# Changes to an antibody Fv against a Bacillus weihaiensis protein

The target is the group-specific protein of Bacillus weihaiensis, possibly a single domain of it.

Target sequence: MSVDSVKHEIFTVMSLDKLSEYERVRKLDKLLNRKKHFHCPNTHKCLQEIKVELKSYIHNDEYEFGELQEKIGQILI

Starting Fv, with heavy (H:) and light (L:) chains each numbered sequentially: VH: QVQLVQSGAEVVKPGASVKVSCKASGYTFTKYSYHWVRQAPGQGLEWIGSIDAGSGKINYAQKFQGRATLTVDTSISTAYMELSRLRSDDTAVYYCTRQDSETQGYLDVWGKGTTVTVSS VL: DIVMTQTPLSLSVTPGQPASISCKSSQSVVSSRGKIYLSWYLQKPGQSPQSLIYKGLFEASGVPDRFSGSGSGTDFTLKISRVEAEDVGVYYCGQDIQLPYTFGSGTKVEIK

Co-folded model of the target and the binder:
Amino acid sequence: MSVDSVKHEIFTVMSLDKLSEYERVRKLDKLLNRKKHFHCPNTHKCLQEIKVELKSYIHNDEYEFGELQEKIGQILI
Amino acid sequence: QVQLVQSGAEVVKPGASVKVSCKASGYTFTKYSYHWVRQAPGQGLEWIGSIDAGSGKINYAQKFQGRATLTVDTSISTAYMELSRLRSDDTAVYYCTRQDSETQGYLDVWGKGTTVTVSS
Amino acid sequence: DIVMTQTPLSLSVTPGQPASISCKSSQSVVSSRGKIYLSWYLQKPGQSPQSLIYKGLFEASGVPDRFSGSGSGTDFTLKISRVEAEDVGVYYCGQDIQLPYTFGSGTKVEIK
């Protein structure tokens, strides 16, 4: 599965406007669990980095969805 | 291996105290709070209190305020719960469990429980 | 204290069939930022509780995909899409939005 295809799936989930932000994060968490072997170019840990950010968002009331979107975009570059 | 190892079963008389230990291994002890939850025979789960091993902050359920004492010894990665003035309805399995104190994670690792029997 | 009410109290399920457990809280377990402070636990016979679902919707580490959480506000549901023999035990919901942490009375799941 190509890196661009996985990036597209991630951004598609983050854009599902009929879902609440929390529900979009849940859907993304499930997507990432199915993509166990996904690795960014030049790193083998970008999936783990995204999972760390999802966990921080879920547990920290002050972490806003816009911050999460920005961080995920930066990890995927 | 991340685990919480609890001390063995206790049989005590009414009016006595009991001190249960919970030894952590496989991770950084001071990054977690330690929660104590009991389960009387055939009953559900009852939260007793928590202690943050990093900050030392302690919380008790009001029912246990004044009878329960939570401590930690960071040098041996161990949390303790002491319950005083025991009575027969304190007979239960006492669990320790951890929660990431920085993120307020979930109660993700549980000890196997310590059976405390209060019998005359 | 937040009272957690589970239904049903017991459930007998044919292997391979779905199961659904309800948890209702006496007040919201959702923060002002919309984040959920509701967990589900399974206590298998003779074992300590283990976390299944946290923050209302997220599977704990190592939990099979057949377990899912849903709900918001005061109404939450745990679903098991296909019950297996290893799923037998007592299921509890619990809240950690405020102290003291409180738990539902449990739902016993059996295989018939």
């Amino acid at each position: 599965m190509s890196v661009d295809s996985v990036k597209h799936e991630i951004f598609t989930v983050m854009s599902l406007d009929k879902l609440s932000e929390y529900e979009r994060v849940r859907k993304l968490d499930k997507l990432l669990n199915r993509k166990k072997h996904f690795h960014c170019p030049n790193t083998h840990k970008c999936l783990q980095e995204i999972k760390v950010e999802l966990k921080s968002y879920i547990h920290n009331d002050e972490y806003e969805f816009g911050e999460l979107q920005e961080k995920i975009g930066q990890i995927l570059i | 291996q991340v685990q919480l190892v609890q001390s063995g079963a206790e049989v005590v008389k009414p009016g006595a105290s009991v001190k249960v230990s919970c030894k952590a291994s496989g991770y950084t002890f001071t990054k977690y709070s330690y929660h104590w939850v009991r389960q009387a025979p055939g009953q559900g789960l009852e939260w007793i209190g928590s202690i943050d091993a990093g900050s030392g902050k302690i919380n008790y359920a009001q029912k246990f305020q004044g009878r329960a004492t939570l401590t930690v010894d960071t040098s041996i990665s161990t949390a303790y719960m002491e319950l005083s003035r025991l009575r027969s309805d304190d007979t239960a399995v006492y669990y320790c469990t951890r929660q990431d104190s920085e993120t307020q994670g979930y109660l993700d690792v549980w000890g196997k429980g310590t059976t405390v029997t209060v019998s005359s | 204290d937040i009272v957690m009410t589970q239904t049903p109290l017991s459930l007998s399920v044919t292997p391979g069939q779905p199961a659904s457990i309800s948890c209702k809280s006496s007040q919201s377990v959702v923060s002002s930022r919309g984040k959920i402070y509701l967990s589900w636990y399974l206590q298998k016979p003779g074992q300590s509780p283990q976390s299944l679902i946290y923050k209302g919707l997220f599977e704990a580490s190592g939990v099979p995909d057949r377990f899912s959480g849903s709900g918001s506000g005061t109404d939450f549901t745990l679903k098991i899409s296909r019950v297996e023999a290893e799923d037998v035990g007592v299921y509890y919901c619990g809240q950690d939005i405020q102290l003291p942490y409180t738990f539902g009375s449990g739902t016993k799941v059996e295989i018939k």

All structures and binding effects here are computed estimates awaiting experimental confirmation.

## Trial 1: K to R at L:35, Y to D at L:37

L:K35 packs against target Y22, Y57 and D61 and hydrogen-bonds to the backbone of Y57, N60 and Y63 (unprefixed residues are the target's). L:Y37 hydrogen-bonds to D61. With both changed, the Fv is predicted to bind less strongly. No reliable pose emerges. Arginine may fit the lysine's site poorly, and aspartate may repel D61.

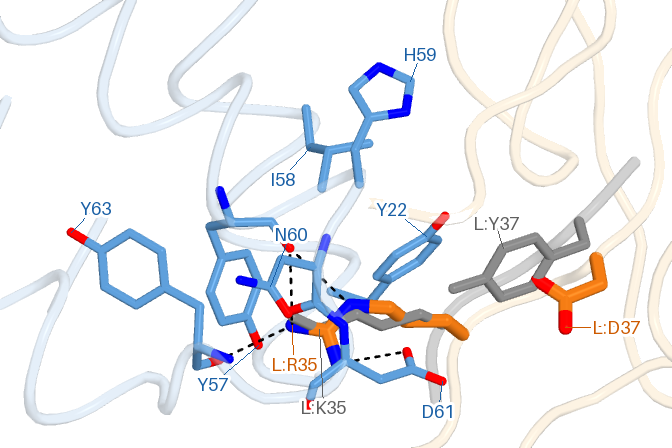
K to R at L:35 and Y to D at L:37 near Y57, N60 and D61, with old side chains gray, new ones orange and target residues blue. Here and below, any dashes link polar atoms that lie close in one sampled model; the discussion ignores those that don't recur across predictions.

## Trial 2: K to T at L:35, F to H at L:58

L:K35 bonds to the target backbone, while L:F58 lies against Y22, V25, R26, D29 and I58. The predicted outcome is a loss of affinity, with no dependable pose. Threonine probably lacks lysine's reach, and histidine offers a less hydrophobic ring.

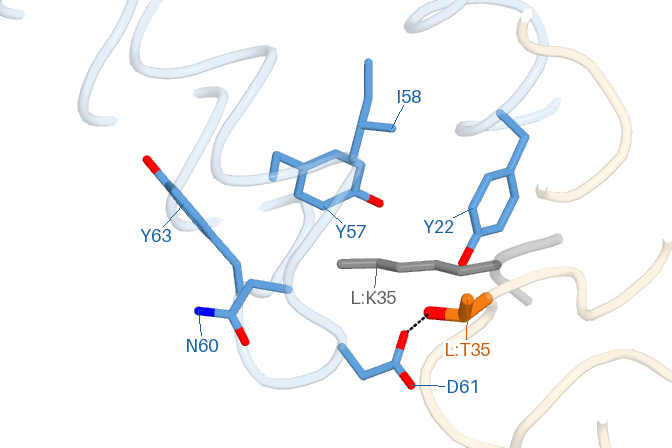
K to T at L:35 near Y57, N60 and Y63.

## Trial 3: S to A at L:31, G to Y at L:34

L:S31 hydrogen-bonds to D61, and L:G34 grazes Y22. Predicted engagement wanes, and the pose is uncertain. Alanine cannot make the serine's bond, and the loop may need glycine's flexibility.

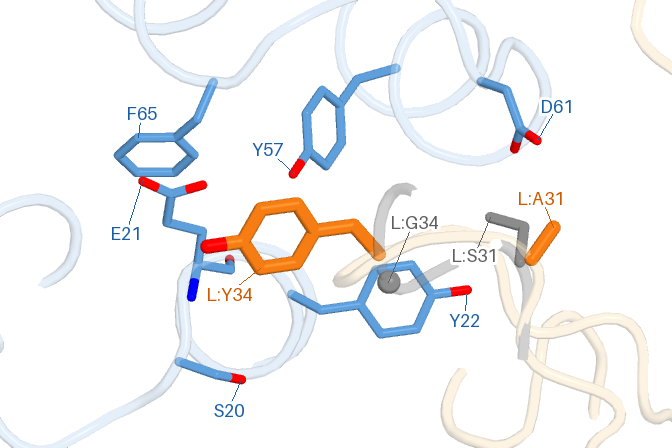
S to A at L:31 and G to Y at L:34, laid onto the earlier pose near Y22 and D61.

## Trial 4: K to R at L:55, F to Q at L:58

L:K55 packs against I58 and H59, its backbone bonding to Y22, while L:F58 covers the neighbouring helical surface. So changed, the Fv is expected to bind less strongly. The model cannot place it reliably. Losing the aromatic ring is a plausible cause, though the bulkier arginine may contribute.

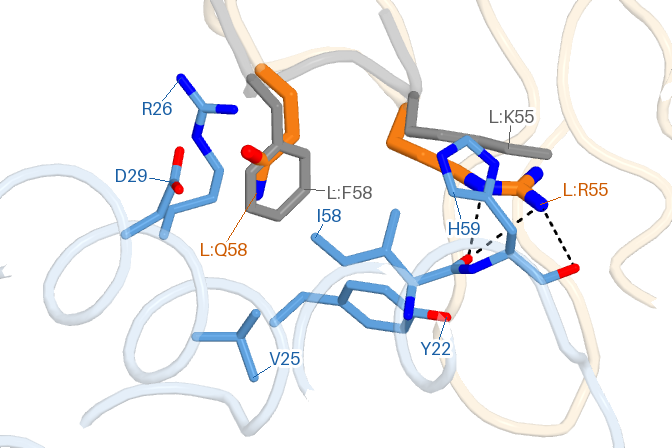
K to R at L:55 and F to Q at L:58 near Y22, I58 and H59.

## Trial 5: T to Y at H:103, S to R at L:31

H:T103 rests against H59, and L:S31 hydrogen-bonds to D61. The predicted outcome is a large gain of affinity, and both changes enter the running best.

H:Y103 still packs on H59, while L:R31 packs on D61 and forms a salt bridge with it. L:K55 gains a hydrogen bond to the I58 backbone, although L:R33 leaves D61 and L:L57 loses its backbone bond to R26. A broader ring and a complementary charge could both help, but their shares cannot be separated.

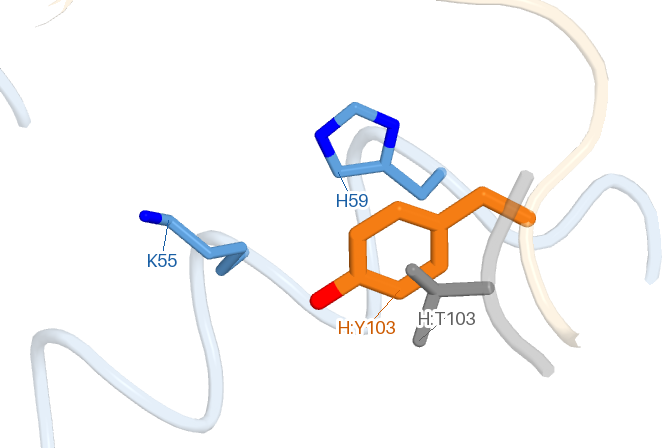
T to Y at H:103 near K55 and H59.

## Trial 6: G to R at L:34, L to R at L:57

L:G34 skims Y22, and L:L57 packs against Y22, E23 and R26. Modelled engagement falls sharply, leaving no trustworthy pose. Arginine could crowd the loop at L:34 or repel R26 from L:57.

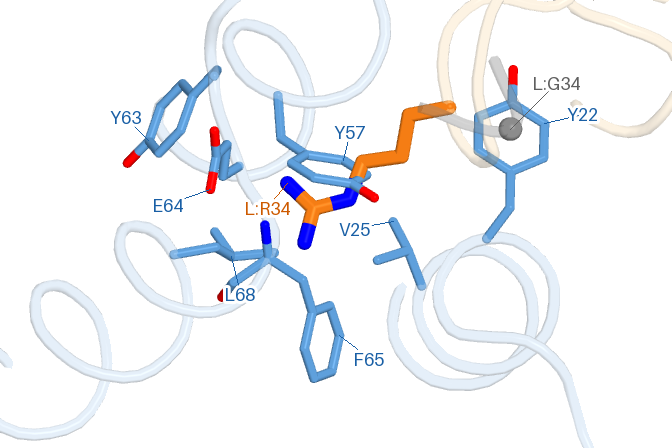
G to R at L:34, laid onto the earlier pose near Y22, Y57 and Y63.

## Trial 7: Y to F at H:103, G to S at L:34, I to F at L:36

H:Y103 contacts H59, L:I36 packs on Y22, and L:G34 only brushes it. With these changes, the Fv is predicted to bind far less strongly.

The new residues keep those contacts, H:F103 also reaches target K55, and R26 gains bonds to L:L57 and L:E59. The contacts therefore do not explain the loss. The missing hydroxyl or strain in the light-chain loop might.

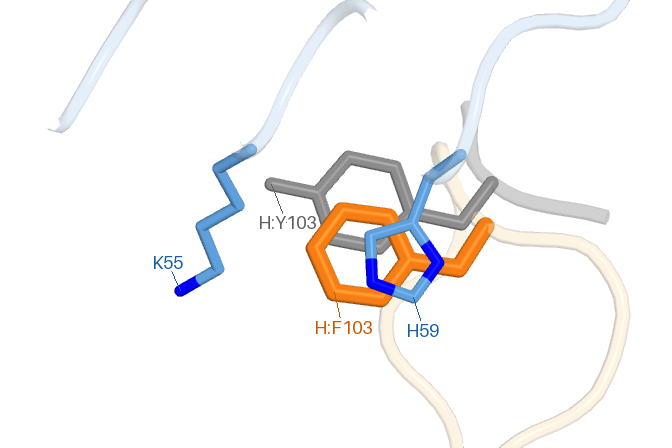
Y to F at H:103 near K55 and H59.

## Trial 8: Y to L at H:106, F to I at L:58

H:Y106 packs on H59, and L:F58 on the patch around V25 and I58. The prediction is a large loss of affinity, without a reliable pose. Both replacements are hydrophobic, suggesting that ring shape matters at one site or both.

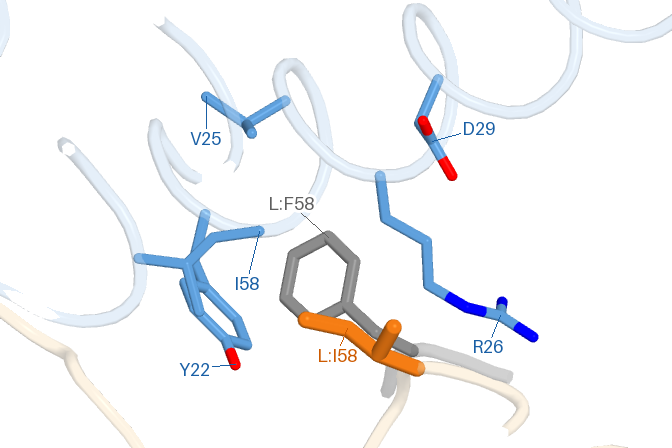
F to I at L:58 near Y22, V25 and I58.

## Trial 9: Y to E at H:103, Y to D at H:106, F to Y at L:58

Both heavy-chain tyrosines contact H59, while L:F58 lies against V25 and its neighbours. Predicted engagement drops steeply, and no pose is convincing. The acids probably sacrifice packing and add negative charge near an acidic loop, obscuring any effect of the hydroxyl at L:58.

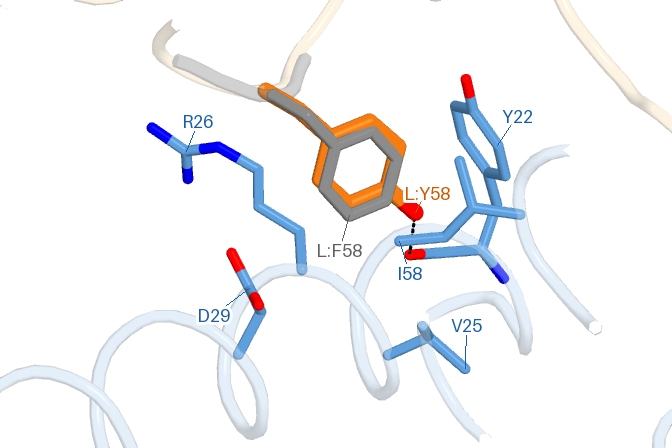
F to Y at L:58 near V25, D29 and I58.

## Trial 10: Y to T at L:37, L to Y at L:57

L:Y37 hydrogen-bonds to D61, and L:L57 touches Y22, E23 and R26. This variant is expected to bind far less strongly.

L:T37 makes no lasting contact. L:Y57 packs on Y22 and E23 but meets R26 only through a backbone bond. L:K55 loses its bonds to Y22 and I58, although L:R33 gains a salt bridge with E62. Threonine seems too short for D61, and the new ring may displace its loop.

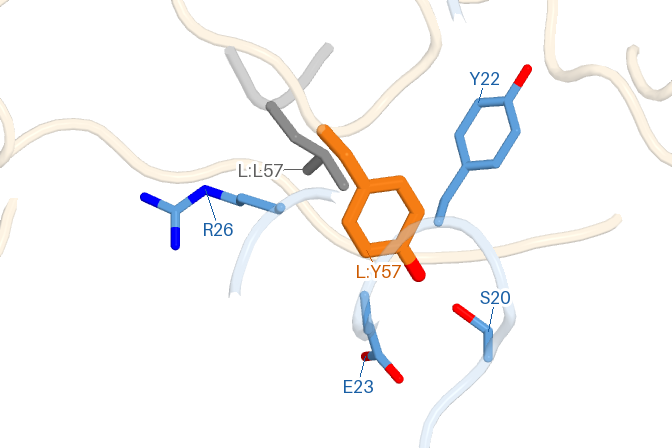
L to Y at L:57 near Y22, E23 and R26.

## Trial 11: K to S at L:55, F to H at L:58

L:K55 and L:F58 both contact Y22 and I58. The computed outcome is a large loss of affinity, and the pose is unresolved. Shortening one side chain and making the other more polar probably erodes their shared packing.

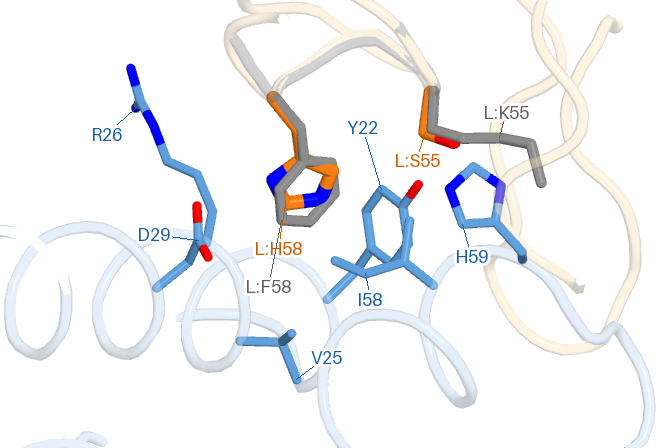
K to S at L:55 and F to H at L:58, laid onto the earlier pose near Y22, I58 and H59.

## Trial 12: Y to P at L:37, L to K at L:57, F to A at L:58

L:Y37 bonds to D61, while L:L57 and L:F58 pack against Y22 and R26. Predicted engagement weakens greatly, with no credible pose. Proline cannot donate the hydrogen bond, lysine brings like charge toward R26, and alanine removes the ring, so any could be responsible.

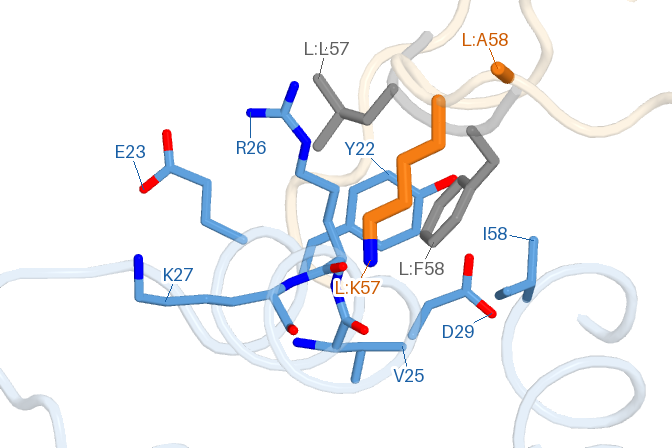
L to K at L:57 and F to A at L:58, laid onto the earlier pose near Y22, V25 and R26.

## Trial 13: E to S at H:102, L to I at L:57

H:E102 has no persistent target contact, whereas L:L57 packs on Y22, E23 and R26. With these changes, the Fv is predicted to bind more strongly, and both join the running best.

L:I57 keeps the packing and restores the backbone bond to R26, while L:E59 switches its salt bridge from K30 to R26. Those bonds also appear in trial 7, so they are unlikely to be the whole explanation. Isoleucine may fit better, or H:S102, still out of contact, may help by removing negative charge.

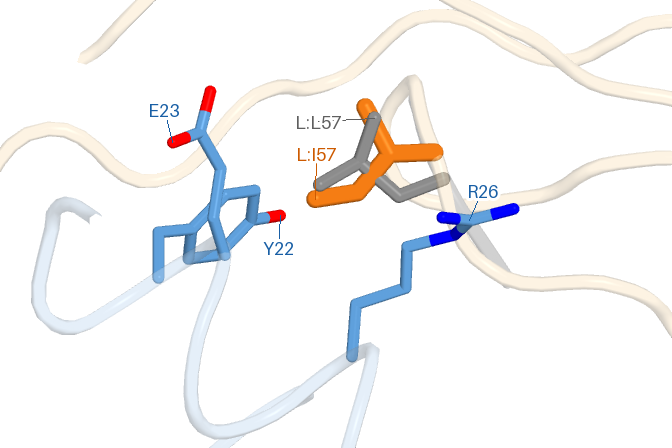
L to I at L:57 near Y22, E23 and R26.

## Trial 14: D to L at H:100, Y to H at L:37

H:D100 makes no steady contact, and L:Y37 packs on and hydrogen-bonds to D61. The predicted outcome is essentially no change in affinity, so the running best stands.

H:L100 stays clear of the target, and L:H37 preserves the tyrosine's interactions, suggesting that either polar ring serves. H:Q104 now packs on D61, L:R33 packs on E62, and L:K55 forms a salt bridge with D61, without evident net benefit.

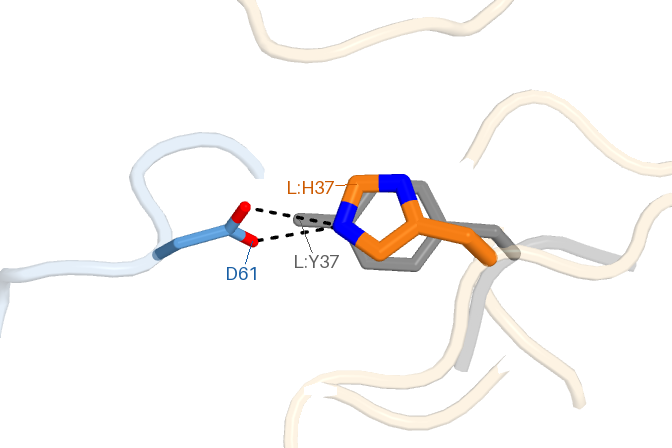
Y to H at L:37 beside D61.

## Trial 15: G to S at H:54, R to K at L:33, Y to H at L:37

H:G54 has no regular contact, L:R33 forms a salt bridge with E64, and L:Y37 bonds to D61. Predicted engagement intensifies, and all three changes are carried forward.

L:K33 pairs with both E62 and E64, and L:H37 holds D61. H:Q104 and L:K55 gain the same D61 contacts as in trial 14, though L:K55 loses its bond to I58. Since that trial also contains the histidine and brings no gain, lysine is the likelier contributor, but an indirect effect of the noncontacting H:S54 remains possible.

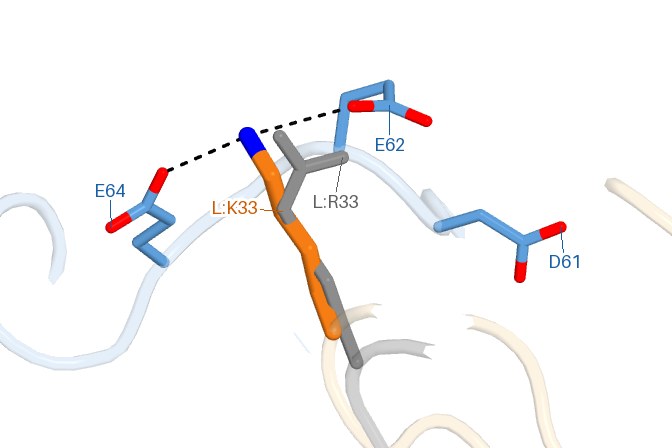
R to K at L:33 near D61, E62 and E64.

## Trial 16: Q to K at H:104, R to H at L:31, I to F at L:36

H:Q104 hydrogen-bonds to the backbone of H59 and D61, L:R31 forms a salt bridge with D61, and L:I36 packs on and bonds to Y22. So changed, the Fv is expected to bind less strongly.

H:K104 merely grazes H59, and both L:H31 and L:K55 lack a salt bridge to D61. L:F36 keeps its Y22 contacts and L:K35 adds packing on N60, so the weakened network around D61 is the likeliest cause.

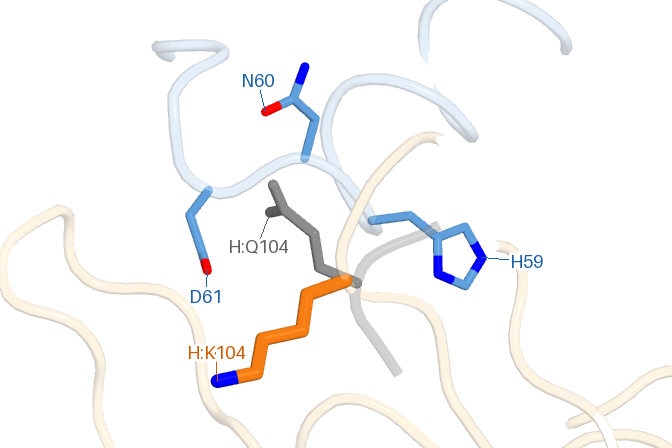
Q to K at H:104 near H59, N60 and D61.

## The final design and the target's preferences

The best design comes from trial 15. It carries H:S54, H:S102, H:Y103, L:R31, L:K33, L:H37 and L:I57, has a confidently modelled interface, and is predicted to bind far more strongly than the starting Fv.

Final sequence: VH: QVQLVQSGAEVVKPGASVKVSCKASGYTFTKYSYHWVRQAPGQGLEWIGSIDASSGKINYAQKFQGRATLTVDTSISTAYMELSRLRSDDTAVYYCTRQDSSYQGYLDVWGKGTTVTVSS VL: DIVMTQTPLSLSVTPGQPASISCKSSQSVVRSKGKIHLSWYLQKPGQSPQSLIYKGIFEASGVPDRFSGSGSGTDFTLKISRVEAEDVGVYYCGQDIQLPYTFGSGTKVEIK

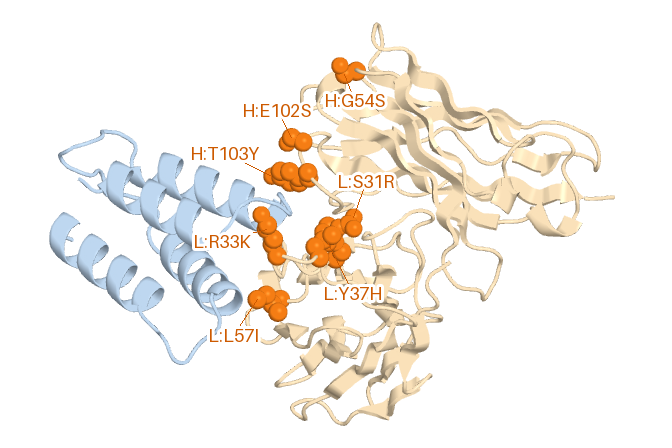
The final complex, with the target pale blue, the binder pale orange and changed side chains as orange spheres.

On the target's acidic loop, the predictions favor positive charges and hydrogen-bond donors: arginine at L:31, lysine at L:55, glutamine at H:104 and histidine or tyrosine at L:37 for D61, and lysine at L:33 for E62 and E64. Lysine at L:35 ties down the adjoining backbone.

On the helices, they favor tyrosines at H:103 and H:106 against H59, isoleucines at L:36 and L:57 against Y22, and phenylalanine at L:58 over V25 and I58. L:E59 and L:D65 complement R26 and K30.

Because every trial combines changes, the cautions are inferences. The predictions disfavor acids near H59 and D61, positive charge at L:57, short side chains at L:37, phenylalanine at L:36, and replacing L:G34, L:K35, L:K55 or L:F58.